The surface this nanobody covers on Mini-ribonuclease 3 is mostly helical, with aromatic and aliphatic side chains set among charged and polar ones.

Target sequence: MQIKDIRQINGLSLAYLGDAAWEIVIREYLVANTQLKPNELHKHGIQFAKASGQAAIVTALLDQELLSDDEVQAFKRGRNMKSHTSAKNASIADYRLATGFEALCGYLYLQDDHERFHWVTQFGLKFIEENERGQR

Starting nanobody: DVQLVESGGGLVQAGGSLGLSCAASGTVSKFNFMGWYRQAPGKQREMVATSASDGGAIYADSAKGRFTISRDNAKNTVYLQMNSLKPEDTAVYYCNYENFLRSYRIEDYWGQGTQVTVSS

Predicted starting complex, target first:
Amino acid sequence: MQIKDIRQINGLSLAYLGDAAWEIVIREYLVANTQLKPNELHKHGIQFAKASGQAAIVTALLDQELLSDDEVQAFKRGRNMKSHTSAKNASIADYRLATGFEALCGYLYLQDDHERFHWVTQFGLKFIEENERGQR
Amino acid sequence: DVQLVESGGGLVQAGGSLGLSCAASGTVSKFNFMGWYRQAPGKQREMVATSASDGGAIYADSAKGRFTISRDNAKNTVYLQMNSLKPEDTAVYYCNYENFLRSYRIEDYWGQGTQVTVSS
């Protein structure tokens, strides 16, 4: 499969990649901006990685129309994936939205230019920080 | 370095409106967040609204439906329109500028603050 054909990669494969890509972003952000010990880094990372957080980010991106048509299509490929999940800490709706967000991240990570990947992930980090901590 | 110039603020009766503005100058990045935080006496500083340079906004629950953040990217200026003001909105309002470096490290800058007082 060629990189220029990324618009045809199925949603499961995009989400598989995007899960790791989003995790790397979270970890770099926390290491760069905090003095937390490793187990506290993990605890703080959960706020960004959990399905409800990812769902909230992508809902904001969609509601404010901040994604291009191709980006929305990549999201939909992940969201429309059938899942047999019994997610312990998330609704089925949140899980599907989160999988869509991960597919979007994977799609953007595969682009030759990471400008959109950086923008979307920075927005996601800021969104979670402000909506979960709101105090500075 | 980035410099922030705030304007607006003042005294207004409950139910009234105020507009705040904040202009950024200096080495302003293409990707940034500009917004408003507030601090009431004896309380921690809290986010009110944040605007992303390429579009998008994040609002605190207390601001939704009453406050609107907008941005003029050509002037590197953000505006906060505050409507239906309540006495609990009384605080010093601070402009904040933040960018993410390529390593996702945050650089941020703060204004001096402007007093908003809402009388009952």
């Amino acid at each position: 499969m060629q990189i220029k054909d990324i618009r045809q990669i199925n949603g499961l494969s995009l989400a598989y990649l995007g899960d790791a890509a989003w995790e790397i972003v979270i970890r770099e952000y926390l290491v760069a901006n905090t003095q937390l010990k490793p187990n506290e880094l993990h605890k703080h990372g959960i706020q960004f990685a959990k399905a409800s957080g990812q769902a909230a980010i992508v809902t904001a991106l969609l509601d404010q129309e901040l994604l291009s048509d191709d980006e929305v299509q990549a999201f939909k490929r992940g969201r429309n994936m059938k899942s047999h999940t019994s997610a312990k800490n998330a609704s089925i709706a949140d899980y599907r939205l989160a999988t869509g967000f991960e597919a979007l991240c994977g799609y953007l990570y595969l682009q030759d230019d990471h400008e959109r990947f950086h923008w979307v992930t920075q927005f996601g980090l800021k969104f979670i920080e402000e909506n979960e901590r709101g105090q500075r | 370095d980035v410099q922030l110039v705030e304007s607006g603020g003042g005294l207004v009766q409950a139910g009234g409106s105020l507009g705040l503005s904040c202009a950024a100058s200096g080495t302003v990045s293409k990707f940034n967040f500009m917004g408003w935080y507030r601090q009431a006496p004896g309380k921690q500083r809290e986010m009110v609204a944040t605007s992303a340079s390429d579009g998008g906004a994040i609002y605190a629950d207390s601001a939704k439906g009453r406050f609107t953040i907008s941005r003029d990217n050509a002037k590197n200026t953000v505006y906060l329109q505050m409507n239906s003001l309540k006495p609990e909105d009384t605080a010093v309002y601070y402009c904040n500028y933040e960018n993410f470096l390529r390593s996702y490290r945050i650089e941020d800058y703060w204004g001096q603050g402007t007093q908003v007082t809402v009388s009952s």

The binder's CDR3 lies against target Tyr29, Asn33 and Gln122, CDR1 and CDR2 meet at target Trp119, and the framework reaches target Glu130. Numbering is sequential along each chain, without an antibody scheme. All structures and changes in binding here are computed, not measured. Each candidate is made from, and compared with, the best design so far, called the parent sequence.

## Candidate 1

The replacements p.Ser103Gly and p.Arg105Lys lie in CDR3, where Ser103 grazes target Glu28 and Ala32, and Arg105 rests on that alanine. In predicted binding, this candidate outperforms the parent sequence.

Gly103 stays peripheral, while Lys105 keeps the packing and adds a hydrogen bond to the target's Ala32 backbone. That bond or glycine's backbone freedom may help. Both replacements are carried forward.

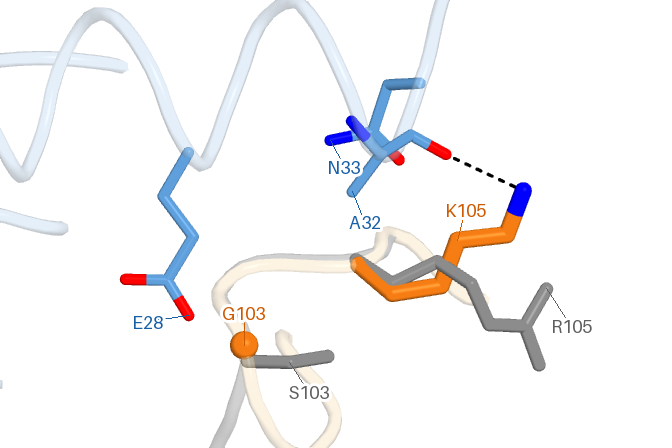
The replacements p.Ser103Gly and p.Arg105Lys, with old side chains gray, new ones orange, and target Glu28, Ala32 and Asn33 blue. Throughout, dashed lines are the polar contacts of just the one model drawn; the text counts only contacts that most of the models share.

## Candidate 2

Here p.Phe33Glu in CDR1 accompanies p.Gly55Tyr in CDR2. Phe33 lies against target Phe123 and Lys126, and Gly55 skims target Leu66 and Trp119. In silico, affinity declines steeply.

No reliable binding arrangement emerges, so new contacts cannot be assigned. A carboxylate may suit phenylalanine's nonpolar surroundings poorly, and tyrosine may crowd the space beside glycine.

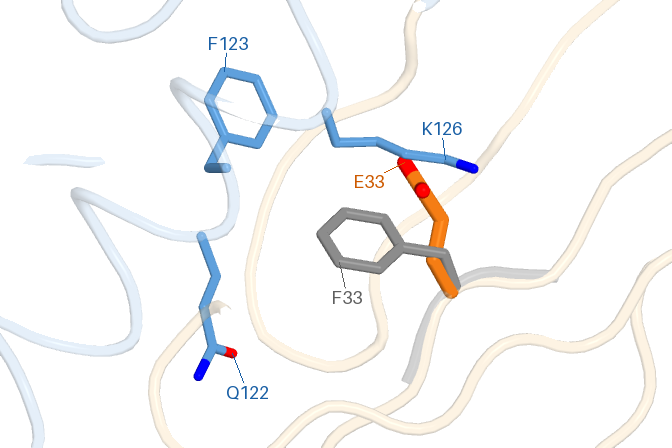
The p.Phe33Glu replacement laid onto the earlier pose, beside target Gln122, Phe123 and Lys126.

## Candidate 3

Within CDR1, p.Phe31Tyr joins p.Phe33Glu. Phe31 contacts target Glu115 and Trp119, and Phe33 contacts target Phe123 and Lys126. The predicted verdict is strongly destabilizing for binding.

Again the binder cannot be placed with confidence. Suspicion falls on Glu33, shared with the previous candidate, although it is not tested alone.

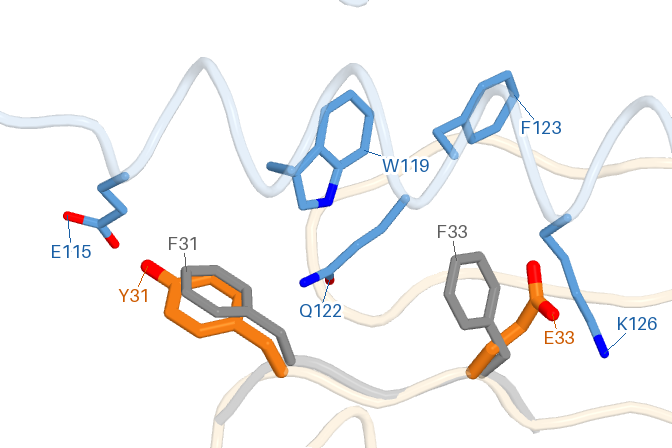
The replacements p.Phe31Tyr and p.Phe33Glu laid onto the earlier pose, with target Glu115, Trp119, Phe123 and Lys126.

## Candidate 4

In CDR3, p.Lys105Arg is paired with p.Ile106Leu. Lys105 bonds to the backbone of target Ala32, while Ile106 sits against target Tyr29 and Asn33, its backbone hydrogen-bonded to the latter. With these replacements, the binder's modelled hold loosens greatly.

Arg105 finds no lasting partner, and Leu106 retains only target Tyr29. Leucine branches farther from the backbone than isoleucine, so shape may matter as well as hydrophobicity, though arginine could also be responsible.

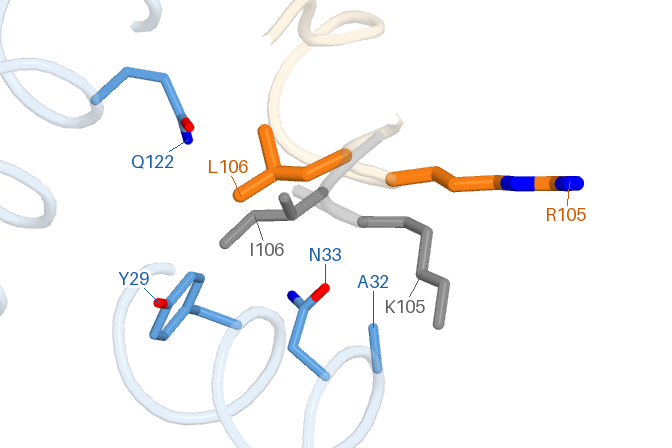
The replacements p.Lys105Arg and p.Ile106Leu near target Tyr29, Ala32 and Asn33.

## Candidate 5

Also in CDR3 are p.Phe100Gln and p.Gly103Asn. Phe100 packs against target Tyr29, Gln122 and Leu125, whereas Gly103 only brushes target Glu28 and Ala32. Predicted binding drops sharply.

Gln100 keeps just target Gln122, and Asn103 remains marginal. The likely cost is lost nonpolar packing when a ring becomes an amide, although replacing glycine may also strain the loop.

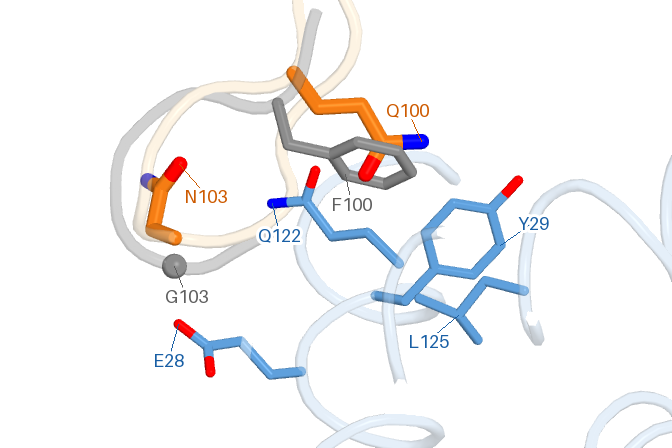
The replacements p.Phe100Gln and p.Gly103Asn with target Glu28, Tyr29, Gln122 and Leu125.

## Candidate 6

CDR2 receives p.Asp54Val and p.Ala57Thr. Asp54 lies on target Trp119, and the backbone of Ala57 hydrogen-bonds to target Gln64. Computed binding surpasses that of the parent sequence.

Both contacts persist, and binder framework residue Tyr37 gains a hydrogen bond to target Lys126. An uncharged side chain is probably cheaper to bury against tryptophan than a carboxylate, but threonine's contribution cannot be separated. Both replacements enter the parent sequence.

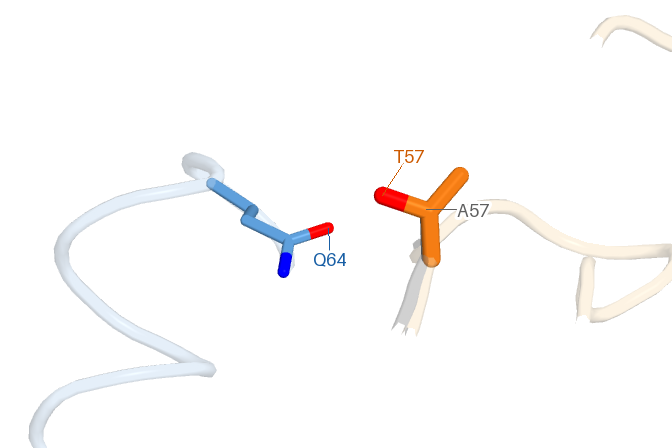
The p.Ala57Thr replacement beside target Gln64.

## Candidate 7

This candidate combines p.Glu98Phe and p.Lys105Arg in CDR3. Glu98 packs and forms a salt bridge with target Lys126, and Lys105 engages target Ala32. In silico, affinity falls far below that of the parent sequence.

The complex has no trustworthy geometry. Phenylalanine cannot balance the target lysine's charge, a plausible cause, but Arg105 may share the blame.

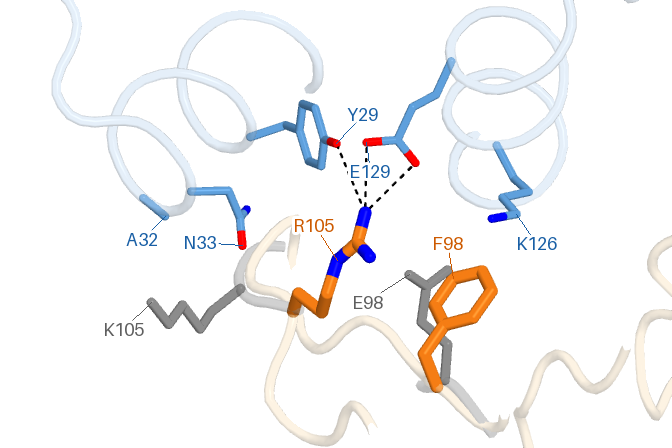
The replacements p.Glu98Phe and p.Lys105Arg with target Ala32, Asn33, Lys126 and Glu129.

## Candidate 8

The replacements p.Phe31Tyr in CDR1 and p.Val54Glu in CDR2 alter residues that both touch target Trp119; Phe31 also meets target Glu115. The pair is predicted to destabilize binding.

The local packing survives, and Tyr31 adds a hydrogen bond to target Glu115. Elsewhere, binder Phe100 and Tyr104 lose target Tyr29, and Tyr104 also loses target Val25. These losses, or the charge beside tryptophan, may outweigh the new bond.

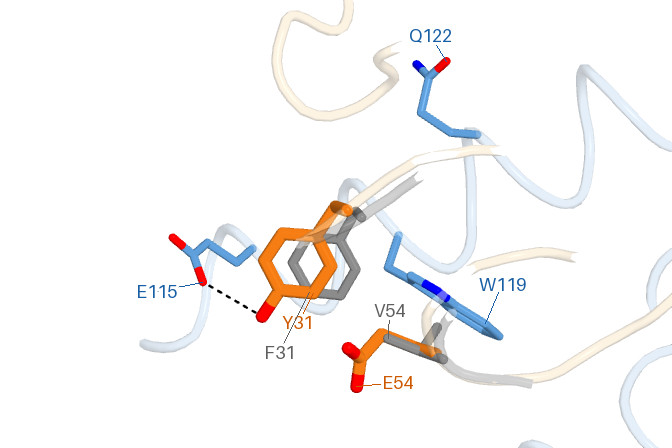
The replacements p.Phe31Tyr and p.Val54Glu around target Glu115, Trp119 and Gln122.

## Candidate 9

CDR1 takes p.Ser29Tyr and p.Phe31Tyr. Ser29 has no consistent partner, while Phe31 rests on target Glu115 and Trp119. The predicted hold on the target becomes much looser.

Tyr29 likewise finds no steady contact. Tyr31 packs against and hydrogen-bonds to target Glu115 but leaves Trp119. Lost ring packing may matter, yet Tyr31 keeps that packing in candidate 8, so the hydroxyl alone is an incomplete explanation.

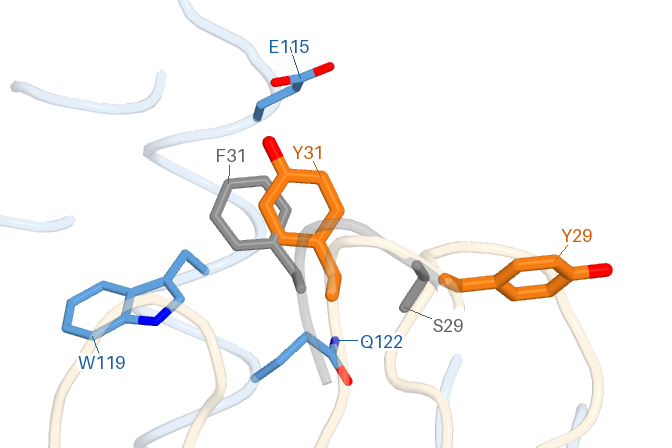
The replacements p.Ser29Tyr and p.Phe31Tyr with target Glu115, Trp119 and Gln122.

## Candidate 10

Next come p.Phe33Leu in CDR1 and p.Gly103Ala in CDR3. Phe33 contacts target Phe123 and Lys126, and Gly103 lightly touches target Glu28, Tyr29 and Ala32. Modelled binding drops.

The binder now sits differently, with Leu33 on target Leu66 and Ala103 grazing target Glu28 and Gln122. Leucine may not reproduce the flat ring's fit, or alanine may reshape CDR3.

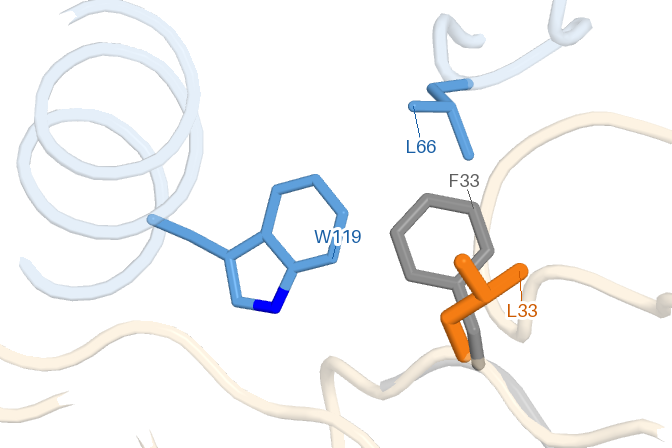
The p.Phe33Leu replacement near target Leu66 and Trp119, with the old binder laid onto the new pose.

## Candidate 11

In CDR3, p.Gly103Ser accompanies p.Ile106Val. Gly103 skirts target Glu28, Tyr29 and Ala32, and Ile106 holds target Tyr29 and Asn33. In predicted binding, this candidate underperforms the parent sequence by a wide margin.

Val106 preserves isoleucine's contacts and Ser103 stays peripheral, so local contacts explain little. However, binder Phe33 loses target Phe123, and binder Tyr104 loses target Thr121 and Leu125, suggesting a shift across the interface.

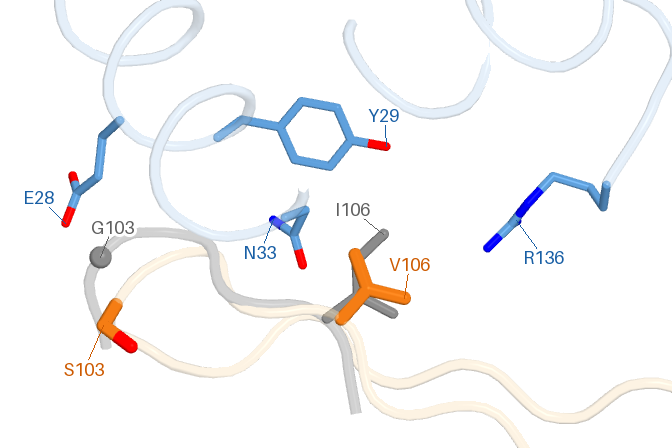
The replacements p.Gly103Ser and p.Ile106Val with target Glu28, Tyr29, Asn33 and Arg136.

## Candidate 12

The CDR2 replacements are p.Val54Thr and p.Thr57Ser. Val54 leans on target Trp119, and the Thr57 backbone bonds to target Gln64. In silico, affinity is on par with the parent sequence, which is retained.

Thr54, similar in shape to valine, keeps the packing and adds a hydrogen bond to the tryptophan. Ser57 preserves the backbone bond, as expected for a contact that alanine also makes.

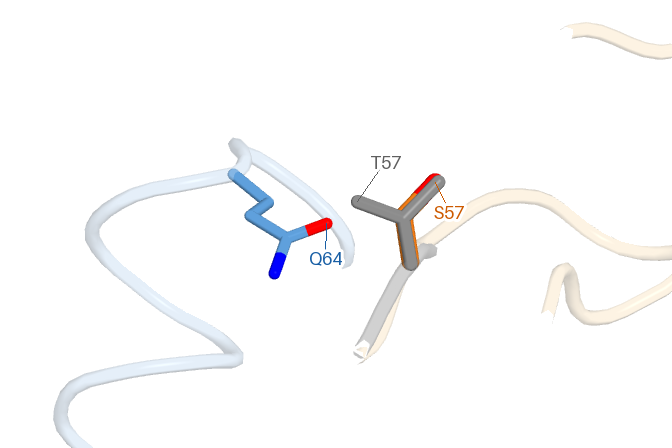
The p.Thr57Ser replacement beside target Gln64.

## Candidate 13

Here p.Val54Asp in CDR2 joins p.Ile106Leu in CDR3. Val54 touches target Trp119, and Ile106 engages target Tyr29 and Asn33. The computed effect on binding is strongly destabilizing.

Asp54 packs against and hydrogen-bonds to the tryptophan, but Leu106 disengages. Binder Asn96, Arg102 and Gly103 gain polar contacts with target Arg136, Glu28 and Asn33, respectively, while binder Phe33, Tyr37 and Tyr104 lose contacts with target Phe123, Lys126 and Val25. The new interactions apparently do not repay the losses.

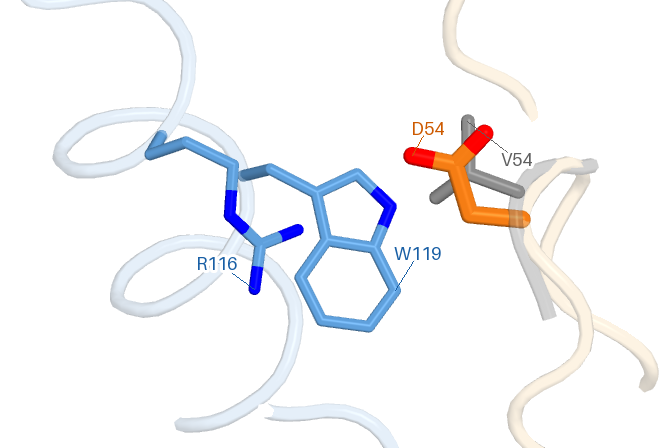
The p.Val54Asp replacement near target Arg116 and Trp119.

## Candidate 14

This candidate carries p.Phe33Tyr in CDR1 and p.Tyr104Val in CDR3. Phe33 meets target Phe123 and Lys126. Tyr104 nestles among target Val25, Glu28, Tyr29, Gln122 and Leu125, hydrogen-bonding to His118 and Thr121 and, through its backbone, to Asn33. The predicted hold loosens severely.

No dependable pose results. Valine is probably too short to fill tyrosine's site and lacks its hydroxyl; Tyr33 may add a penalty of its own.

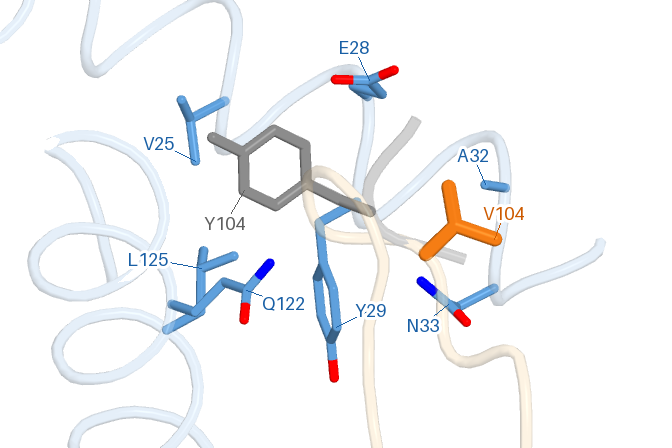
The p.Tyr104Val replacement among target Val25, Glu28, Tyr29, Gln122 and Leu125.

## Candidate 15

The same positions receive p.Phe33Ile and p.Tyr104Leu, exchanging the ring against target Phe123 and the ring that reaches target His118 and Thr121. Computed binding drops steeply.

The binder's placement is again uncertain. Hydrophobic character alone seems insufficient at one or both positions, which may require aromatic shape or, at 104, side-chain hydrogen bonds.

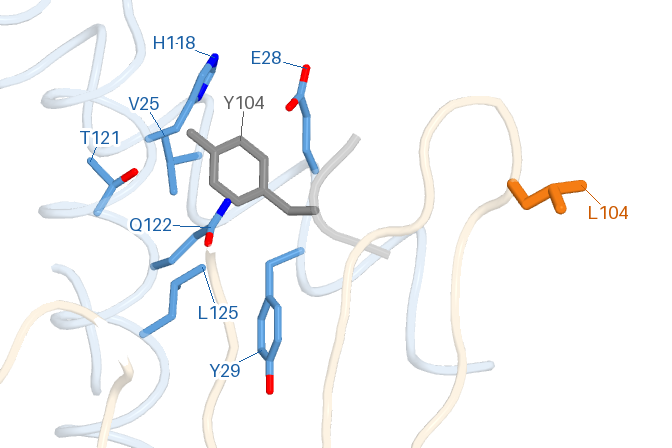
The p.Tyr104Leu replacement laid onto the earlier pose, with target Tyr29, His118, Thr121 and Leu125.

## The resulting design and its interface

Candidate 6 is the best overall. It carries p.Asp54Val, p.Ala57Thr, p.Ser103Gly and p.Arg105Lys, has a confidently modelled interface, and is predicted to bind far better than the starting nanobody.

Final sequence: DVQLVESGGGLVQAGGSLGLSCAASGTVSKFNFMGWYRQAPGKQREMVATSASVGGTIYADSAKGRFTISRDNAKNTVYLQMNSLKPEDTAVYYCNYENFLRGYKIEDYWGQGTQVTVSS

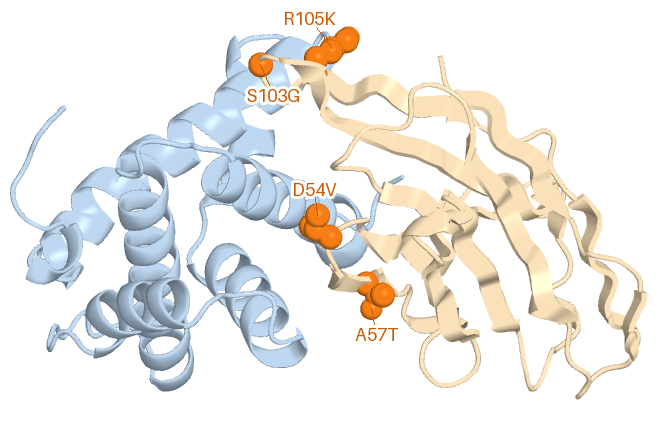
The whole final complex, with the target pale blue, the binder pale orange and side chains that differ from the start as orange spheres.

Because replacements come in pairs, preferences at single positions remain inferences. The predictions favor an aromatic core on the binder: Tyr104 for packing and hydrogen bonds to target His118 and Thr121, Phe100 against target Tyr29, Phe33 against target Phe123, and Phe31 against target Trp119. Around it, binder Glu98 and Lys30 form salt bridges with target Lys126 and Glu115, and binder Tyr37 hydrogen-bonds to target Lys126 and Glu130.

In CDR3, the predictions favor glycine at 103, lysine at 105 and isoleucine at 106. In CDR2, they favor uncharged valine or threonine at 54 and a small residue at 57 whose backbone reaches target Gln64. They disfavor acidic side chains at binder positions 33 and 54, removal of the aromatic rings or the Glu98 charge, and new hydrogen bonds gained at the expense of existing packing.